The target is the plasmid stabilization system protein ParE from Mucilaginibacter: MHFDVIFSDEADDTFECIGEQIMAKWSEKELKEFRRRAYKVTEIISKFPLIFQAVNKAQTVRKAFVHKNCSMFYRVGDTYIEVLFFWDNRQDPIFL

The starting binder is a nanobody, numbered sequentially along its chain: QVQLQESGGGLVQPGGSLRLSCAASGFILSDYSMSWVRQAPGEGREWVSSIHHLVDASFYAKSVKGRFTIARDNVKNTLYLLMDSLKSDDTAVYYCAKKDDDHPREYYSWGQGTQVTVSS

Modelled complex:
Amino acid sequence: MHFDVIFSDEADDTFECIGEQIMAKWSEKELKEFRRRAYKVTEIISKFPLIFQAVNKAQTVRKAFVHKNCSMFYRVGDTYIEVLFFWDNRQDPIFL
Amino acid sequence: QVQLQESGGGLVQPGGSLRLSCAASGFILSDYSMSWVRQAPGEGREWVSSIHHLVDASFYAKSVKGRFTIARDNVKNTLYLLMDSLKSDDTAVYYCAKKDDDHPREYYSWGQGTQVTVSS
Repeated sequence: MHFDVIFSDEADDTFECIGEQIMAKWSEKELKEFRRRAYKVTEIISKFPLIFQAVNKAQTVRKAFVHKNCSMFYRVGDTYIEVLFFWDNRQDPIFL
Repeated sequence: QVQLQESGGGLVQPGGSLRLSCAASGFILSDYSMSWVRQAPGEGREWVSSIHHLVDASFYAKSVKGRFTIARDNVKNTLYLLMDSLKSDDTAVYYCAKKDDDHPREYYSWGQGTQVTVSS
């Protein structure tokens, strides 16, 4: 039971943007660790789509932990998962 | 009966500004993720900007970051794209799009677009 995981345009942009912020403040070592964690989360949700907490009433959008300052928001579809965006946890999002 | 109607496009000189509007009917705009997407002649559609209702946050493609601002007016049920420092590369038809993240299947609704032309 493996769901294909796809990235939205916003996910690609936020993943790159957070990576640039890591490189500006820290280093390539921290960037590689961030990317490793993000890819690990995609593996986990591919097998266990509902493992992370839902954030909407329909239970279709989930918030995964990636790093202490970064979450991955994703949507569980019928046969696939769409990564919606990466979010800096220091900005508190409005939840459902 | 979801309907999206874009307006506000036109001809503008480089460095100029425009405000695009997308009037929404048949749904409450703030309950959905909304996007602007553009298409230049002979090109595919290119994502420009989005606002996501779940986090109440705005996202921008690198090519427009710092120059464009996405905003919504919940009273008028209208999405805006405020475009500053326009360049010839911004010439395109701009579309408003609605996405329903609550449904297991992806649902998009599109407007008919508004032309933006940046030329000297």

All structures and binding effects described here are computed predictions, not laboratory measurements.

Are F to R at position 59, H to L at position 103 and E to R at position 106 likely to make the binder stickier? No, it is predicted to be far less sticky, and the starting design remains the current lead. Binder F59 rests against target E10, T14 and F85, binder H103 has a backbone hydrogen bond with target R75, and binder E106 forms a salt bridge with that same arginine. The variant cannot be placed reliably on the target. Lost aromatic packing and repulsion between arginines are plausible causes, but no single edit can be blamed.

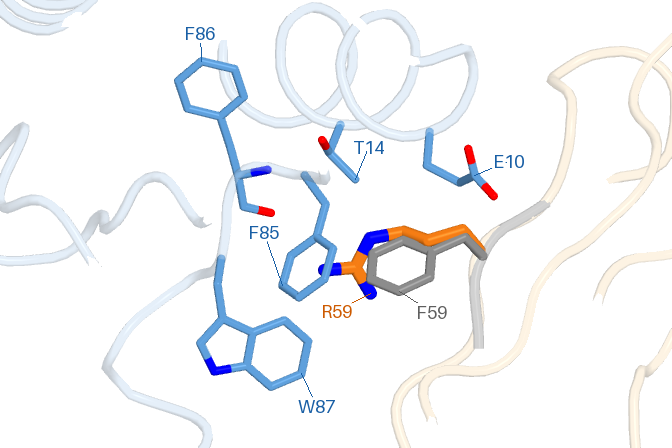
F to R at position 59 is laid onto the earlier pose, with the old side chain gray, the new one orange and target residues, including E10, T14 and F85, blue. Dashes in these pictures mark polar contacts in a single prediction; only those that persist from model to model count as bonds in the text.

How does K to N at position 99 affect recognition of the target? Predicted recognition suffers greatly. In the binder's CDR3 loop, K99 forms a salt bridge with target E82, despite lying near the positive target R75. Asparagine is shorter and uncharged, and no dependable binding arrangement emerges with it. The attraction to the glutamate seems to outweigh the nearby repulsion.

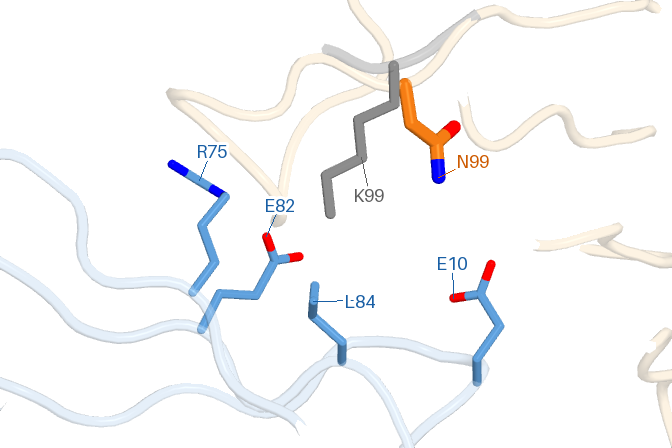
K to N at position 99 is laid onto the earlier pose near target E10, R75, E82 and L84.

How does binding shift, if at all, with K to R at position 99, P to V at position 104 and E to M at position 106? Predicted binding doesn't shift appreciably, so the edits are set aside. The binder repositions, and its R99 pairs with target E10 as well as E82. Binder V104 makes a backbone hydrogen bond with target T79, replacing those with R75 and D78. Binder M106 lies against target Y80 and E82 but gives up the salt bridge to R75. These gains and losses may cancel.

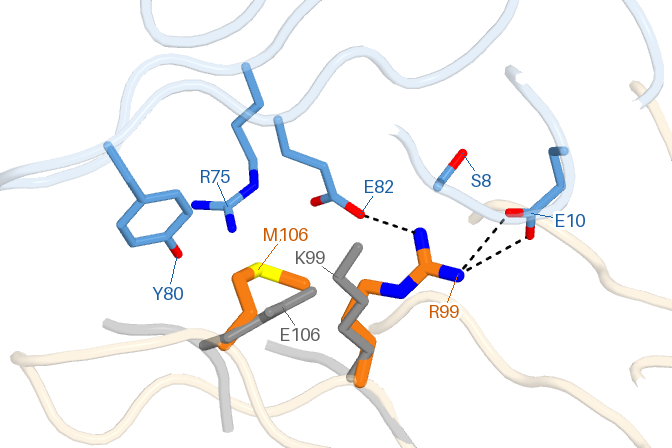
E to M at position 106 and K to R at position 99 appear near target E10, R75, Y80 and E82, with the old binder laid onto the new pose.

What do D to Y at position 56 and K to H at position 99 do to affinity? They lower the predicted affinity sharply. Binder D56, in CDR2, only grazes target I94, while binder K99 pairs with target E82. The variant has no trustworthy placement. Histidine is mostly uncharged at neutral pH, so the result fits a need for positive charge at position 99, though the bulky tyrosine could also contribute.

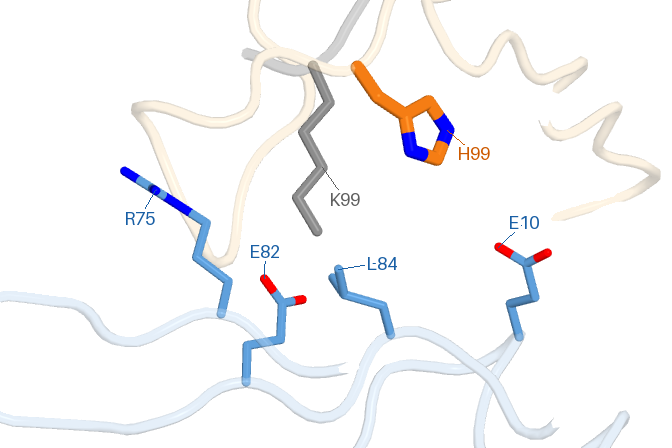
K to H at position 99 is shown with target E10, R75, E82 and L84.

Does S to R at position 33 tend to improve or spoil binding? It is predicted to improve it, and this variant becomes the current lead. The binder's CDR1 serine has no lasting contact, whereas arginine forms salt bridges with target E10 and E82, although it also approaches target R75. The binder moves, its H52 meets target L84, and its K99 loses the bridge to target E82. A long positive side chain apparently suits the space between these glutamates.

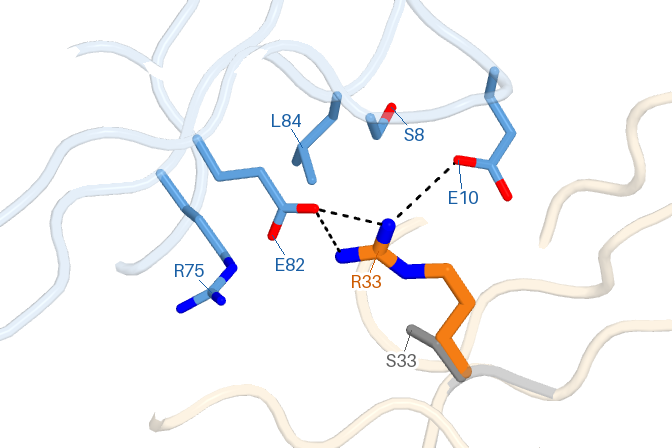
S to R at position 33 appears near target E10, R75 and E82, with the old binder laid onto the new pose.

Consider V to A at position 55 and F to K at position 59. Do they raise, lower or preserve binding? They lower predicted binding greatly. Both CDR2 residues touch target F85, with the valine also meeting target V61 and the phenylalanine target E10 and T14. No convincing complex emerges for the variant. Shrinking one nonpolar side chain and charging the other probably strips the cover from this hydrophobic patch.

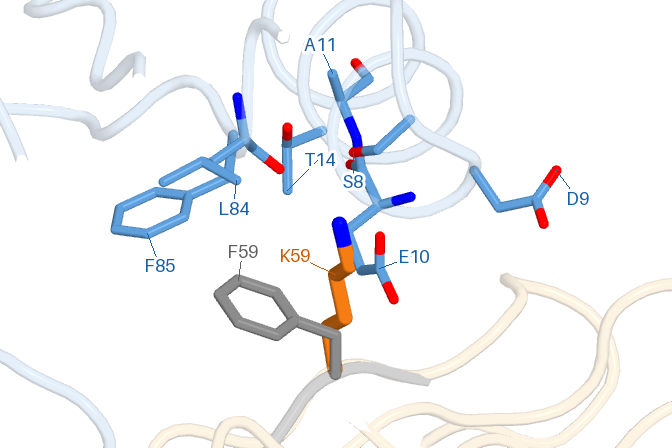
F to K at position 59 is laid onto the earlier pose near target E10, T14 and F85.

Are H to F at position 52 and L to I at position 54 likely to make the binder stickier? Yes, it is predicted to be stickier, and both edits join the current lead. Binder H52 touches target L84, while F52 fits against target E10, L84 and F85. Binder position 54 keeps its contact with target V61. A larger, less polar ring plausibly fills this surface better, although the edits are not tested separately.

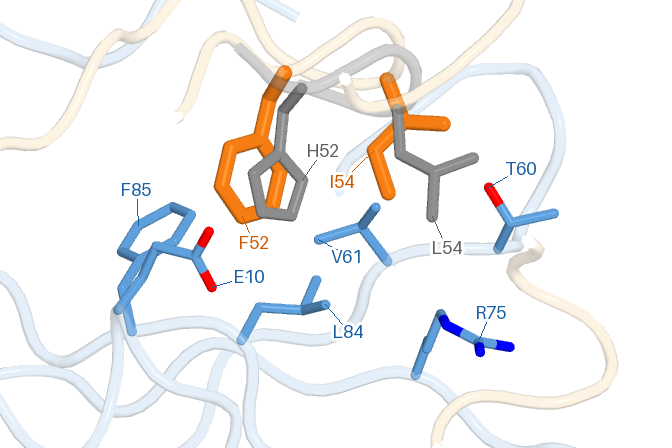
L to I at position 54 and H to F at position 52 are shown near target E10, V61, L84 and F85.

What is the effect of V to G at position 55 on recognition? Predicted recognition suffers. The binder's valine now nestles against target F85, I94 and L96, whereas glycine only brushes target I94, F95 and L96. Neighbouring binder D56 also loses its backbone hydrogen bond with target F95. Removing the side chain probably costs hydrophobic packing and may loosen the loop.

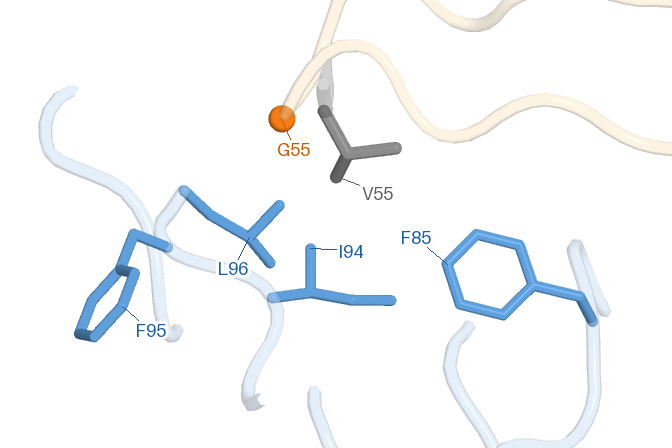
V to G at position 55 is shown with target F85, I94, F95 and L96.

Does binding shift with F to E at position 52, P to Q at position 104 and R to F at position 105? Predicted binding shifts far downward. In the current lead, binder F52 covers target E10, L84 and F85, binder P104 touches target Y80, and binder R105 pairs with target D4 and rests on I6. The variant's placement is too uncertain to read. A negative charge beside target E10 looks unfavorable, but the CDR3 edits may share the blame.

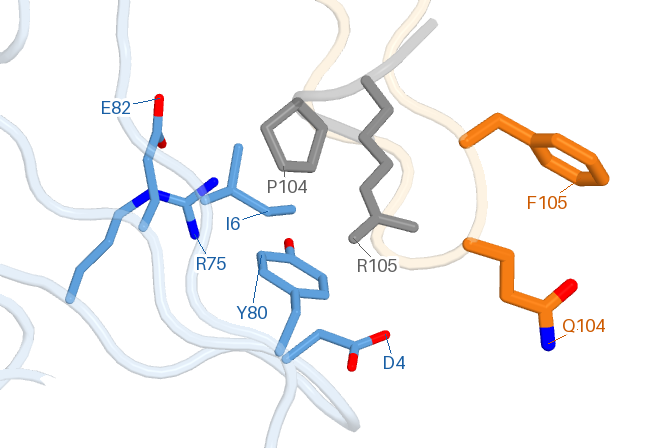
R to F at position 105 and P to Q at position 104 are laid onto the earlier pose near target D4, I6 and Y80.

What do R to K at position 33, D to E at position 56 and F to I at position 59 do to affinity? They lower the computed affinity. Binder K33 keeps the salt bridge to target E10 but not to E82, perhaps because lysine lacks arginine's broad charged tip. Binder E56 touches target F95 without the former backbone hydrogen bond, and binder I59 trades target T14 for W87. The bridge from binder K65 to target D13 also disappears. Any of these losses could matter.

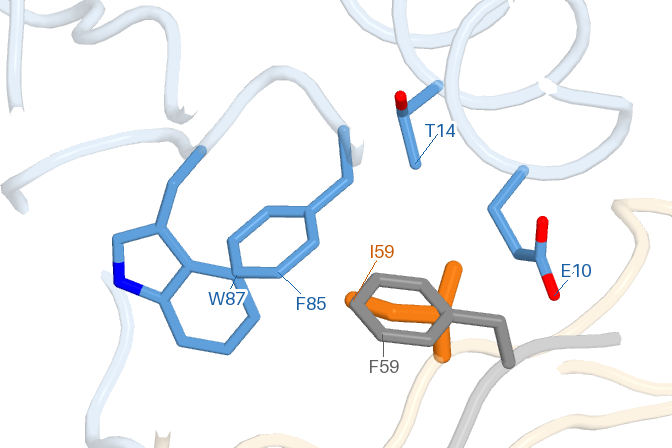
F to I at position 59 is shown with target E10, T14, F85 and W87.

Would H to S at position 103 improve or spoil binding? It is expected to improve it, and the edit enters the current lead. Binder H103 has no persistent contact at this stage, while S103 makes a backbone hydrogen bond with target R75. As the binder resettles, its A57 meets target W87 and its K62 pairs with target E16, though some backbone hydrogen bonds elsewhere are lost. The smaller residue may help indirectly by letting CDR3 sit differently.

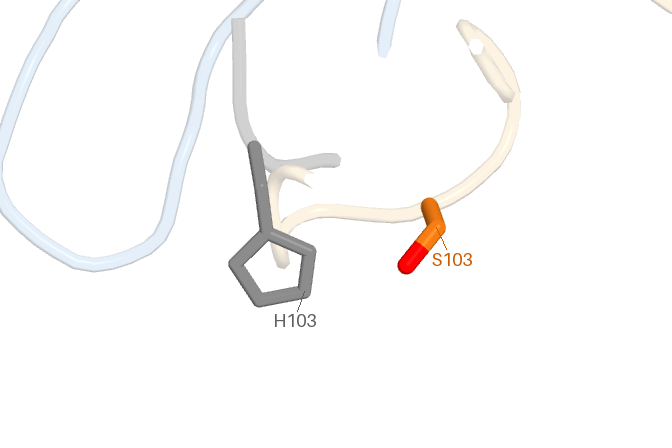
H to S at position 103 is shown with the old binder laid onto the new pose and no target residue near enough to draw.

Consider V to G at position 55 again, now with serine at position 103. Does it raise, lower or preserve binding? It lowers predicted binding greatly. The valine's packing against target F85 and I94 gives way to a glancing touch on F95. The binder also moves, losing its recently gained contacts with target W87 and E16. New backbone hydrogen bonds from binder D101 apparently cannot compensate, which suggests that the valine helps seat the wider interface.

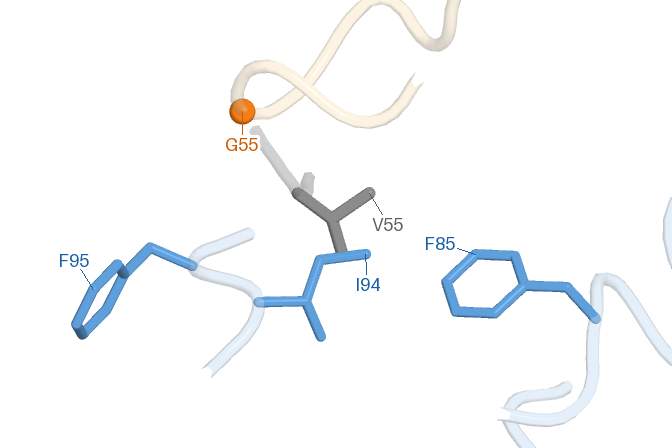
V to G at position 55 is shown with target F85, I94 and F95.

Is K to R at position 99, on its own, likely to make the binder stickier? No, predicted binding is essentially unchanged, and the current lead keeps its lysine. Either side chain forms a salt bridge with target E82 while lying near target R75. Set beside the asparagine and histidine trials, this suggests that reach and positive charge matter more here than exact shape.

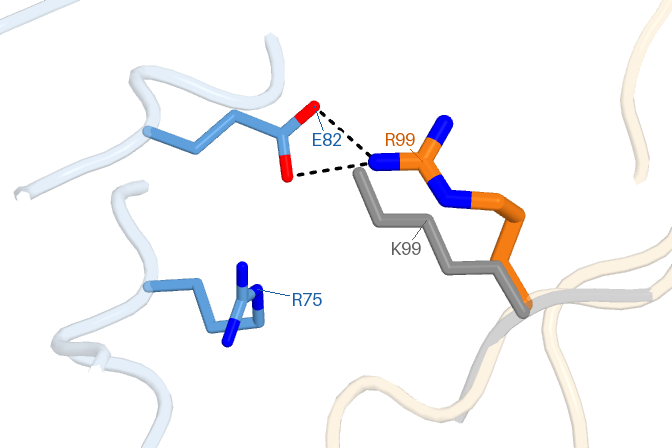
K to R at position 99 is shown with target R75 and E82.

How do F to I at position 52, R to N at position 105 and E to M at position 106 affect recognition? Modelled recognition suffers. Binder I52 still touches target E10 but no longer reaches L84 or F85, and binder N105 drops the salt bridge to target D78. Binder D101 also loses its bonds to target T60 and R75. Binder M106 adds packing against target I6 and E82, seemingly too little to offset the combined losses.

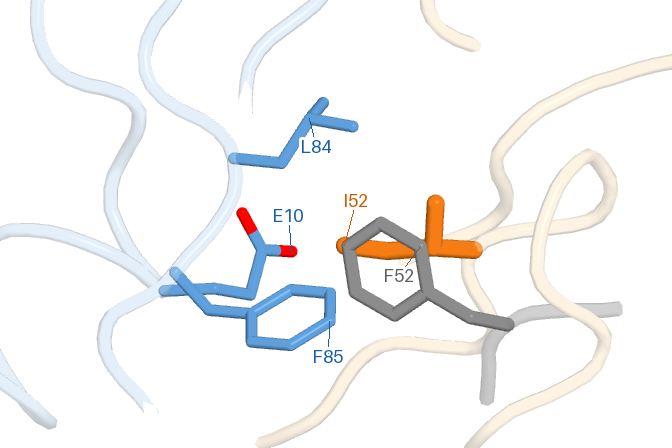
F to I at position 52 is shown with target E10, L84 and F85.

Which way, if any, does binding shift with K to R at position 99, E to D at position 106 and Y to S at position 107? Predicted binding shifts upward, and all three edits join the current lead. Binder E106 only rests against target Y80, whereas D106 adds a hydrogen bond to it and a salt bridge with target R75. Binder R99 keeps the lysine's contacts, and position 107 has no stable contact before or after. Since the arginine alone made little difference, the shorter acid is an appealing explanation, but an indirect effect of the serine cannot be excluded.

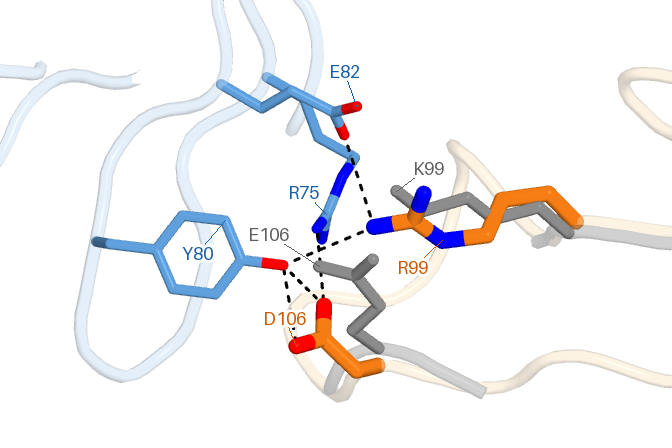
K to R at position 99 and E to D at position 106 are shown with target R75, Y80 and E82.

Does S to N at position 50 tend to improve or spoil binding? It is predicted to spoil it badly, so the serine stays. Binder S50, in CDR2, sits snugly against target E10 and hydrogen bonds to it. Asparagine keeps a hydrogen bond but loses the packing, and binder R33 loses its salt bridge to that glutamate. Binder W47 and I54 also part from target D13 and F85, respectively. The larger side chain probably crowds a closely fitted site.

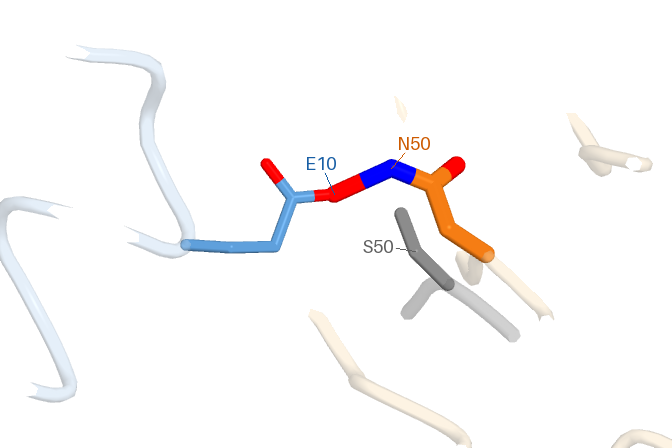
S to N at position 50 is shown with target E10.

The best design overall is predicted to bind far better than the start. It carries R33, F52, I54, R99, S103, D106 and S107, and has this sequence: QVQLQESGGGLVQPGGSLRLSCAASGFILSDYRMSWVRQAPGEGREWVSSIFHIVDASFYAKSVKGRFTIARDNVKNTLYLLMDSLKSDDTAVYYCAKRDDDSPRDSYSWGQGTQVTVSS

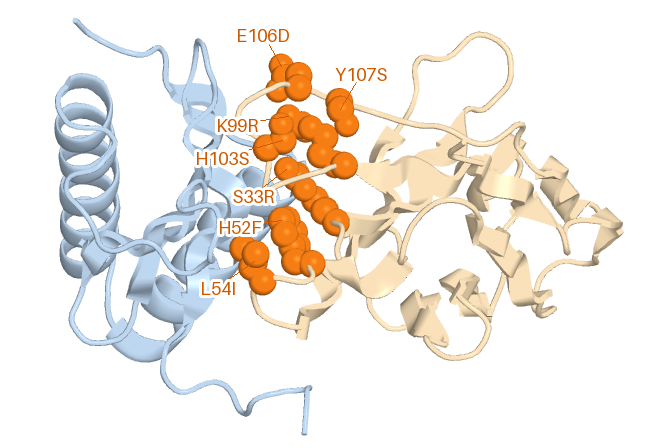
The whole final complex shows the target in pale blue and the binder in pale orange, with side chains that differ from the start as orange spheres.

The predictions favor a binder that meets target E10 and E82 with long positive side chains: arginine at position 33 to span both, and lysine or arginine at position 99. A small serine at binder position 50 completes the fit around target E10. Over the target's hydrophobic patch of V61, L84, F85 and W87, they favor a nonpolar CDR2, with valine at position 55 and, on evidence from combined edits, phenylalanines at 52 and 59 and isoleucine at 54. Near target R75 and Y80, they favor serine at binder position 103, with acidic side chains at 101 and 106, although neither acid is tested alone. They argue against removing the charge at binder position 99, enlarging position 50 to asparagine or stripping position 55 to glycine, and, less certainly, against replacing the rings at 52 and 59 with charged or smaller side chains.